The starting design is a nanobody set against a DNA-binding protein from Bacillaceae. Its CDR3 loop runs alongside a strand of the target, while CDR2 and the nearby framework rest on a helical patch. All structures and the direction of every change in binding come from computation, with no measurement to confirm them.

Target sequence: MELYKNMEFEMKSSFMPNLTNSERLKILEVTQGSIVIKMDNSNYRGVFPRDSFQYWIKKGSLVYIDDHKEKTS

Starting nanobody: QVQLQESGGGLVQPGGSLRLSCAASGFTFSSSPMNWVRQAPEKGLEWVSAINPDGSTTYYKDSVKGRFTVSRDNAKNTLYLQMNSLKPEDAAQYYCAKYQLEGGLVYLYRGQGTQVTVSS

In silico complex, binder last:
Amino acid sequence: MELYKNMEFEMKSSFMPNLTNSERLKILEVTQGSIVIKMDNSNYRGVFPRDSFQYWIKKGSLVYIDDHKEKTS
Amino acid sequence: QVQLQESGGGLVQPGGSLRLSCAASGFTFSSSPMNWVRQAPEKGLEWVSAINPDGSTTYYKDSVKGRFTVSRDNAKNTLYLQMNSLKPEDAAQYYCAKYQLEGGLVYLYRGQGTQVTVSS
């Protein structure tokens, strides 16, 4: 999955890096090697290896939240 | 203070095996998920494997699955990585790592690493 700034994910209980008991994260920055995120239930931030972040998405421990669905007329 | 000390690296032929160890101190090891990561020269940090606190669940990147085995001995505060069927692309500095919350930041803390070299 391609990752970019402002994407939001639900953190499932199987997401082991969730040390803050937050429910959602938002991507603040995508670099070549790292993903910087903000946890929405607190002022906590996180920095994760990019490939580990992709692994957790593939495993279903992070679930993408698409809040910007196209409005249908 | 968290300390992670890796050992067991070396030079090995393709197809060979190595067992890495990581001595941990300064935190409750048995309550912490643990990780192995690696970095080759001029490459980004690559996640390799993870293991849950009691050792019952293990995780592997696809390219090492079936060849590498992560384990832990909570009585000895030691994390292990058994590497079999080593390939030239596995050559890297290998790090024992854990997620740490410090100053409002969750990040992957790692030790100094141990070098694995694979040469034909």

Numbering runs sequentially along each chain and follows no antibody scheme. In CDR3, Gly104 forms a backbone hydrogen bond with target Arg45, and Val106 pairs likewise with target Arg45 and Val47. Binder Tyr99, Leu101, Leu105, Val106 and Leu108 supply the surrounding packing. Binder Trp47 and Tyr59 lie against the helical patch, where binder Asp62 forms a salt bridge with target Lys58. In CDR1, Pro33 meets target Met16.

Each trial makes a substitution in the parent, the best design so far, and is compared with it.

## Trial 1: position 105

Q: What does alanine in place of Leu105 do in CDR3?

A: Predicted affinity is much lower. Leucine lies over Arg45 and Gly46 of the target strand, whereas the alanine variant has no reliable placement. A methyl group probably covers too little of that surface. Leu105 stays.

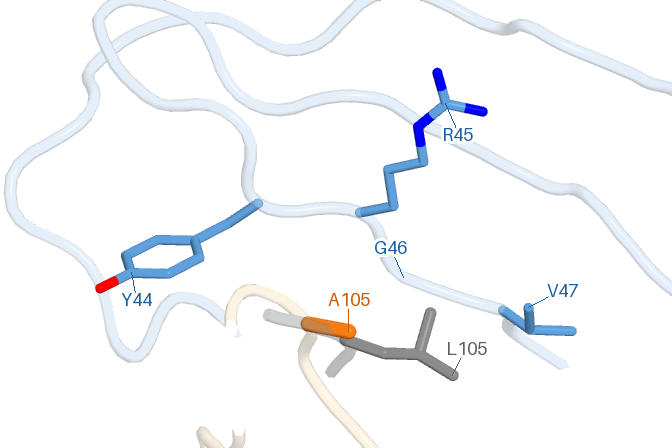
Alanine (orange) in place of Leu105 (gray), with target Tyr44, Arg45, Gly46 and Val47 in blue. The close-ups each come from a single predicted structure, whose polar contacts are dashed; only those that persist from model to model count as bonds in the text.

## Trial 2: position 33

Q: How does phenylalanine in place of Pro33 fare in CDR1?

A: It comes out far behind in the prediction and is dropped. Proline rests against target Met16, and the rigid aromatic ring may be too bulky there, though the variant's pose is too uncertain to tell.

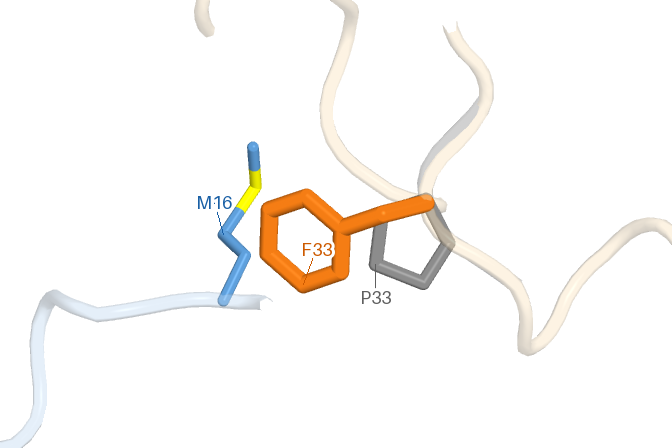
Phenylalanine in place of Pro33, overlaid on the parent's pose beside target Met16.

## Trial 3: position 101

Q: What follows from glutamate in place of Leu101 in CDR3?

A: The modelled interaction gets much weaker. Leucine contacts target loop residues Thr20 and Tyr44, and no dependable complex emerges with glutamate. Partly burying a carboxylate where a hydrocarbon sits is plausibly costly. The parent is unchanged.

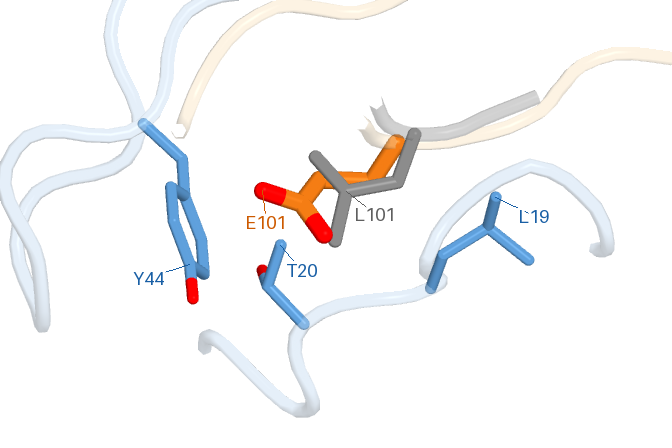
Glutamate in place of Leu101, overlaid on the parent's pose near target Leu19, Thr20 and Tyr44.

## Trial 4: position 100

Q: What is the effect of phenylalanine in place of Gln100 in CDR3?

A: The substitution is predicted to be neutral. Both side chains only graze target Leu19, so the ring seems to find little surface to bury. Gln100 remains.

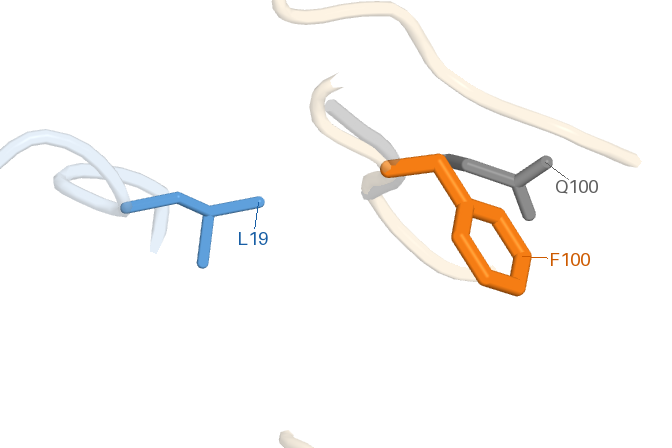
Phenylalanine in place of Gln100, with target Leu19.

## Trial 5: position 101

Q: How does threonine in place of Leu101 compare with the parent?

A: Its predicted affinity is far lower, so leucine stays. The variant cannot be positioned with confidence. Threonine is short and polar, and probably cannot reproduce leucine's packing against target Thr20 and Tyr44. Since it is uncharged, charge seems not to be the only concern here.

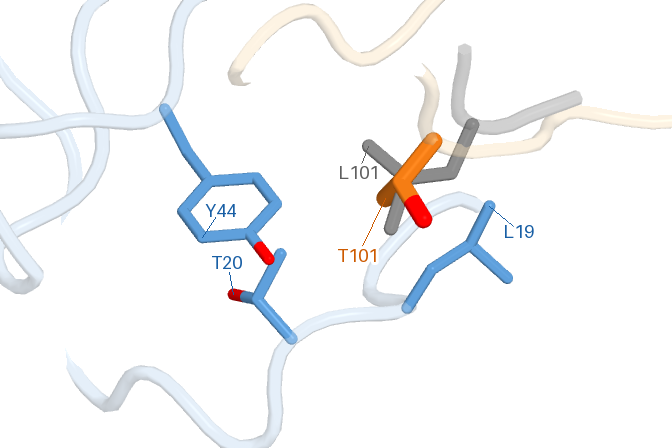
Threonine in place of Leu101, with target Leu19, Thr20 and Tyr44.

## Trial 6: position 105

Q: What happens with glutamine in place of Leu105?

A: This is predicted to be highly damaging and is set aside. No trustworthy pose shows what replaces leucine's contact with target Arg45 and Gly46. Glutamine has comparable reach but a polar tip, suggesting that nonpolar character matters as well as size.

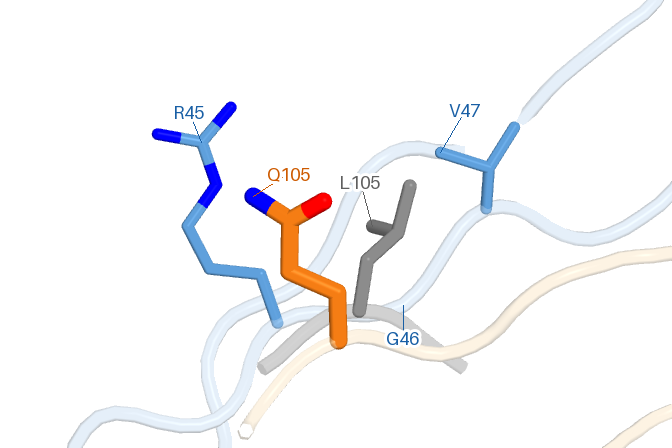
Glutamine in place of Leu105, overlaid on the parent's pose by target Arg45, Gly46 and Val47.

## Trial 7: position 108

Q: How does the design respond to phenylalanine in place of Leu108 in CDR3?

A: The modelled interaction weakens sharply. Leucine sits against target Pro49, while the variant's binding mode is unresolved. Both residues are hydrophobic, so the ring's size or flat shape may be responsible. Leu108 is retained.

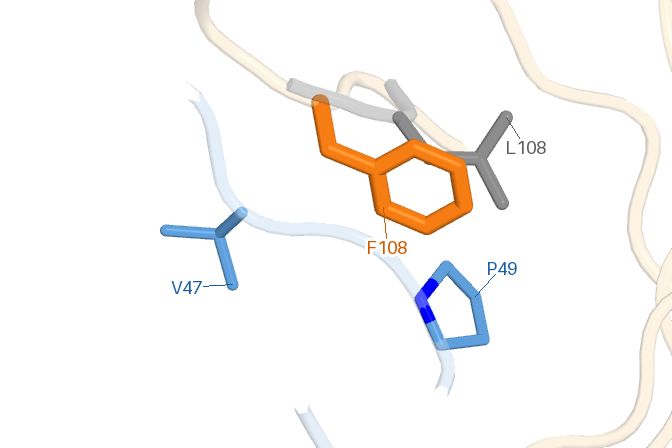
Phenylalanine in place of Leu108, with target Val47 and Pro49.

## Trial 8: position 59

Q: What does histidine in place of Tyr59 do in CDR2?

A: Predicted affinity is much higher, and this variant becomes the parent. Tyrosine contacts target Met16, Tyr55, Trp56 and Lys59. Histidine keeps the packing against Tyr55 and Trp56 and adds a hydrogen bond to Tyr55, while binder Tyr99 picks up target Leu19. The smaller ring, with its hydrogen-bonding nitrogens, appears to match the helical patch better despite its narrower reach.

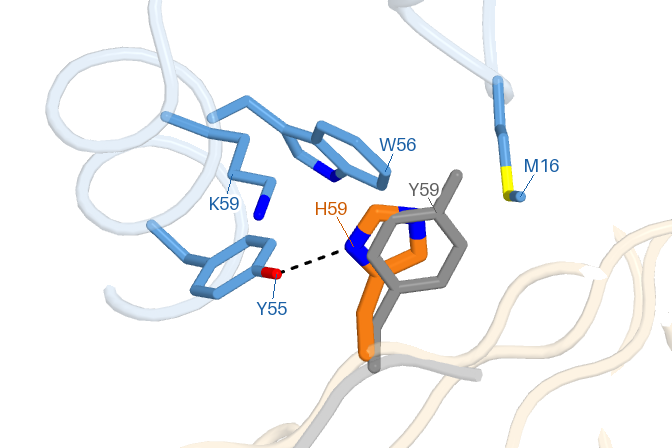
Histidine in place of Tyr59, with target Met16, Tyr55, Trp56 and Lys59.

## Trial 9: position 33

Q: What comes of methionine in place of Pro33?

A: It comes out ahead in the prediction and is carried forward with His59. In the parent, proline now only brushes target Met16, whereas methionine packs against it. A flexible nonpolar chain can probably fill this space in a way that phenylalanine's rigid ring cannot.

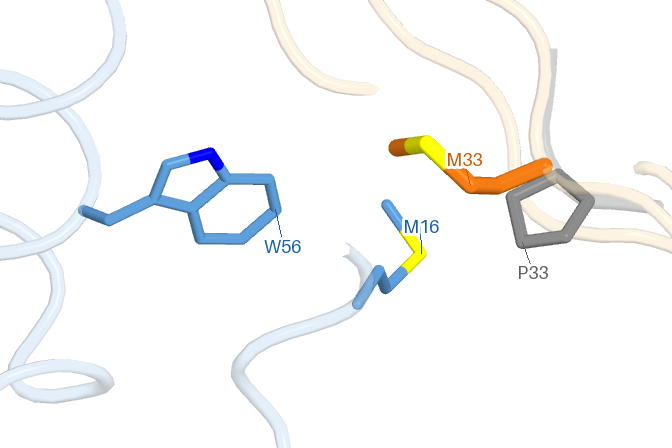
Methionine in place of Pro33, with target Met16 and Trp56.

## Trial 10: position 101

Q: How does arginine in place of Leu101 fare?

A: It is predicted to be strongly deleterious. Arginine keeps target Tyr44, gives up Thr20, and both contacts Leu19 and hydrogen bonds to its backbone. Elsewhere, binder Met33 gains target Pro17 and binder Lys61 forms a salt bridge with target Asp51, but binder Leu105 loses target Gly46. Together with glutamate and threonine, this suggests a site suited to nonpolar packing. Leu101 stays.

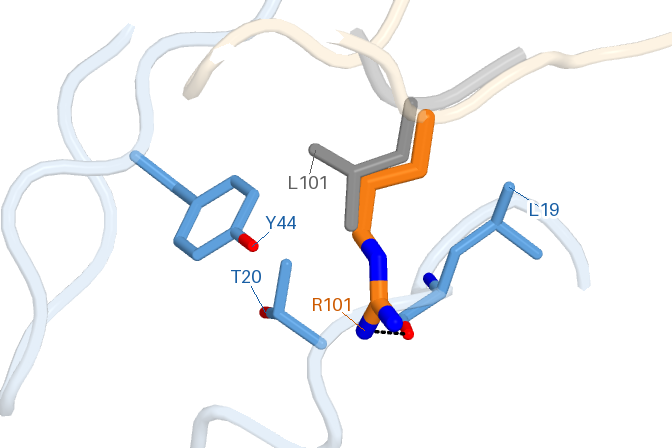
Arginine in place of Leu101, with target Leu19, Thr20 and Tyr44.

## Trial 11: position 105

Q: What is the effect of aspartate in place of Leu105?

A: Predicted affinity falls steeply, and the parent stands. Aspartate still touches target Arg45 and hydrogen bonds to its backbone, but leaves Gly46. Binder Gly104 loses its backbone bond to target Arg45, and binder Leu101 trades target Thr20 and Tyr44 for Leu19. Binder Met33 gains target Pro17, and binder Lys61 gains a salt bridge to target Asp51. The carboxylate seems to disturb the seating of CDR3 more than those gains can offset.

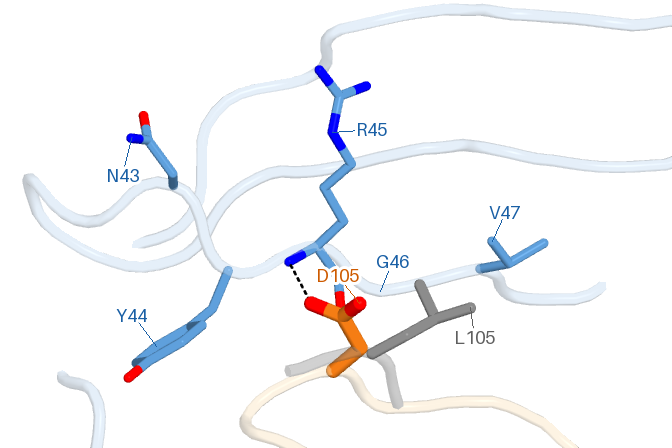
Aspartate in place of Leu105, with target Asn43 through Val47.

## Trial 12: position 106

Q: What happens with leucine in place of Val106 in CDR3?

A: The modelled interaction gets stronger, so Leu106 joins Met33 and His59 in the parent. Like valine, leucine contacts target Leu19 and Phe48 and pairs with the backbone of Arg45 and Val47, but it no longer touches Met39. It may fit this hydrophobic site more comfortably, although the contacts alone do not explain the gain.

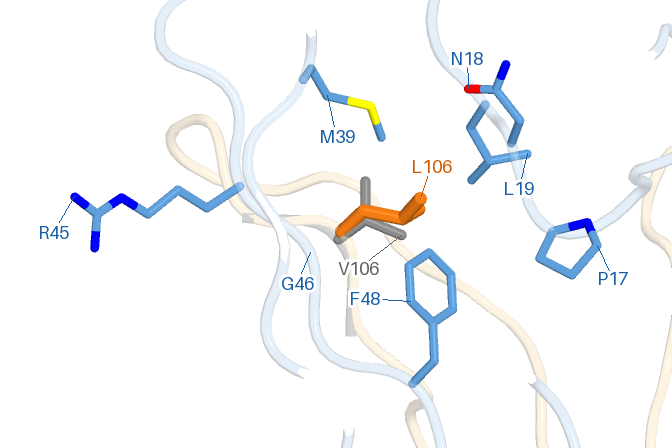
Leucine in place of Val106, with target residues including Leu19, Met39, Arg45 and Phe48.

## Trial 13: position 59

Q: How does tyrosine in place of His59, restoring the starting residue, compare now?

A: It falls far behind in the prediction. Histidine hydrogen bonds to target Tyr55 and lies against Tyr55 and Trp56, while the tyrosine variant has no convincing pose. The preference for histidine thus persists alongside Met33 and Leu106, and His59 is kept.

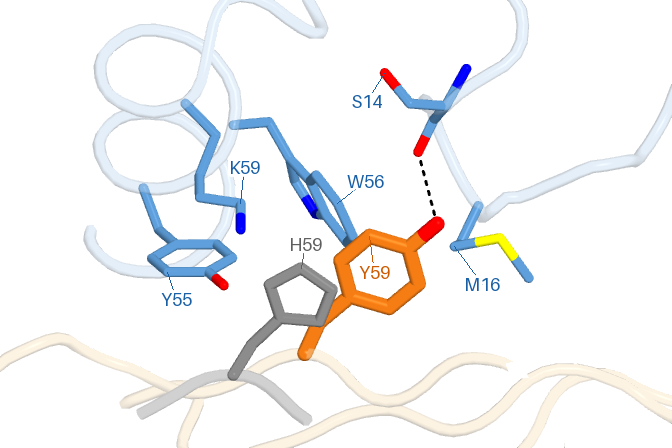
Tyrosine in place of His59, with target Ser14, Met16, Tyr55, Trp56 and Lys59.

## Trial 14: position 106

Q: What follows from tryptophan in place of Leu106?

A: Predicted affinity is far lower, so leucine remains. Tryptophan preserves leucine's packing and backbone bonds, hydrogen bonds to the backbone of target Pro17, and extends to target Phe15, Pro17, Asn18, Ile37, Met39 and Gly46. Binder Lys61 also forms a salt bridge with target Asp51. These added contacts do not account for the loss, but the large indole may crowd or strain the site.

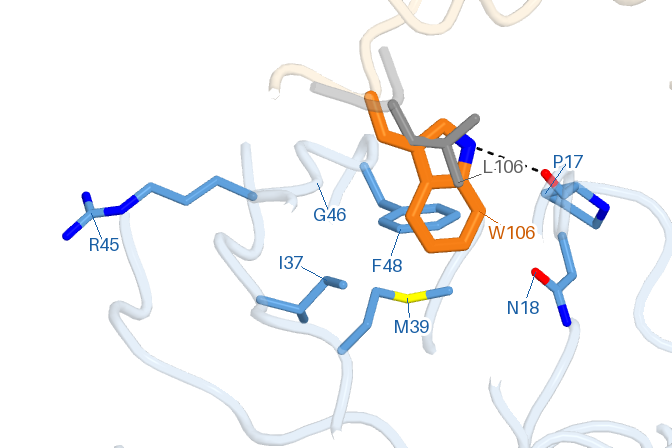
Tryptophan in place of Leu106, with target residues including Pro17, Asn18, Ile37, Met39 and Phe48.

## Trial 15: position 99

Q: What does phenylalanine in place of Tyr99 do in CDR3?

A: The substitution is predicted to be severely damaging and is not adopted. Tyrosine rests on target Pro17 and Phe48, and without its hydroxyl the complex cannot be modelled reliably. The hydroxyl evidently matters, but it shows no hydrogen bond to the target, leaving the reason unclear.

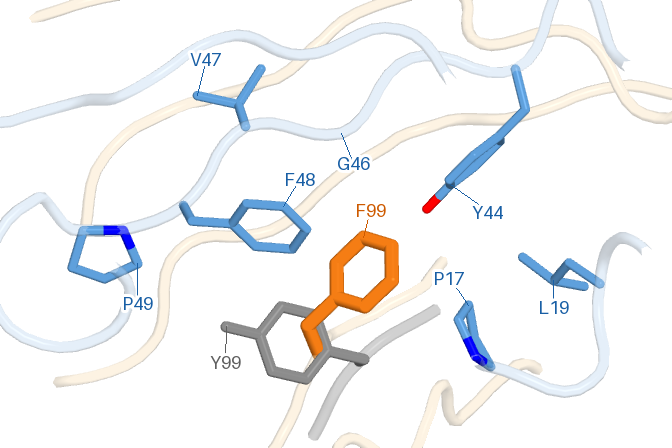
Phenylalanine in place of Tyr99, with target residues including Pro17, Leu19 and Phe48.

## Trial 16: position 104

Q: How does the design respond to alanine in place of Gly104 in CDR3?

A: Alanine is predicted to be tolerated, with no clear advantage. The backbone bond to target Arg45 survives, and new contacts form with target Asn43 and Tyr44. There appears to be room for a methyl group but little reward for it. Gly104 stays.

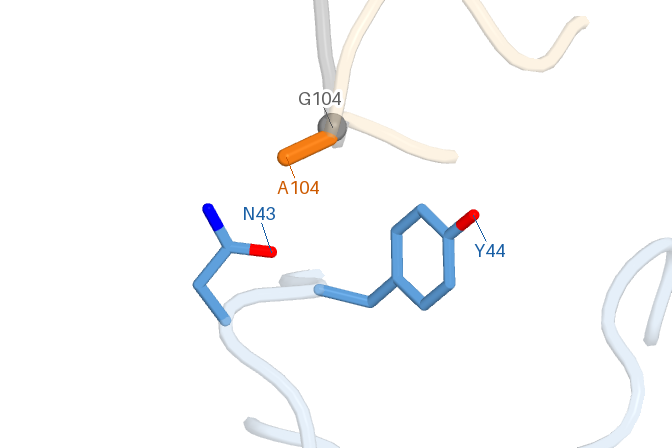
Alanine in place of Gly104, with target Asn43 and Tyr44.

## Trial 17: position 106

Q: What comes of aspartate in place of Leu106?

A: The modelled interaction gets much weaker, and leucine is retained. Leucine nestles against target Leu19 and Phe48, whereas the variant's placement is uncertain. A carboxylate would probably have to shed water among these nonpolar neighbours with little in return.

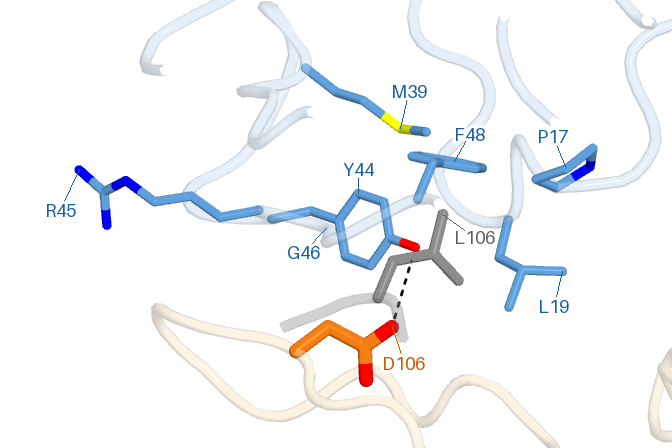
Aspartate in place of Leu106, with target residues including Leu19, Met39, Arg45 and Phe48.

## What the predictions favor

The best design overall has methionine in place of Pro33, histidine in place of Tyr59 and leucine in place of Val106. It comes out far ahead of the start in the prediction, with a confidently modelled interface.

Final nanobody: QVQLQESGGGLVQPGGSLRLSCAASGFTFSSSMMNWVRQAPEKGLEWVSAINPDGSTTHYKDSVKGRFTVSRDNAKNTLYLQMNSLKPEDAAQYYCAKYQLEGGLLYLYRGQGTQVTVSS

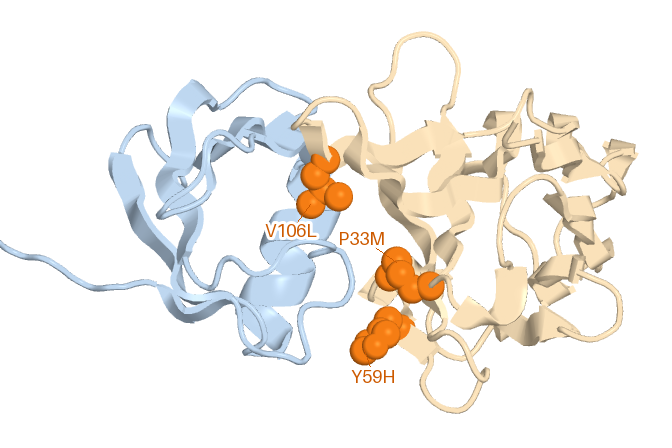
The whole final complex, with the target pale blue, the binder pale orange, and binder Met33, His59 and Leu106 as orange spheres.

The predictions favor a CDR3 that pairs its backbone with target Arg45 and Val47 and surrounds that pairing with medium-sized aliphatic side chains. Among the residues tried, leucine does best at binder position 101 against target Thr20 and Tyr44, at 105 over Arg45 and Gly46, at 106 against Leu19 and Phe48, and at 108 on Pro49. Binder position 99 favors tyrosine, hydroxyl included, against target Pro17 and Phe48.

Outside CDR3, they favor histidine at binder position 59, hydrogen bonded to target Tyr55, and a flexible methionine at 33, which shares target Met16 with binder Asn52. Framework Trp47 and Asp62 also engage the helical patch, though their importance is untested. Phenylalanine at binder position 100 and alanine at 104 make little predicted difference.

The predictions argue against polar or charged side chains at binder positions 101, 105 and 106, against shrinking 105 to alanine, against bulky aromatic rings at 33, 106 and 108, and against tyrosine at 59. On this surface, matching size and polarity appears to count for more than adding contacts.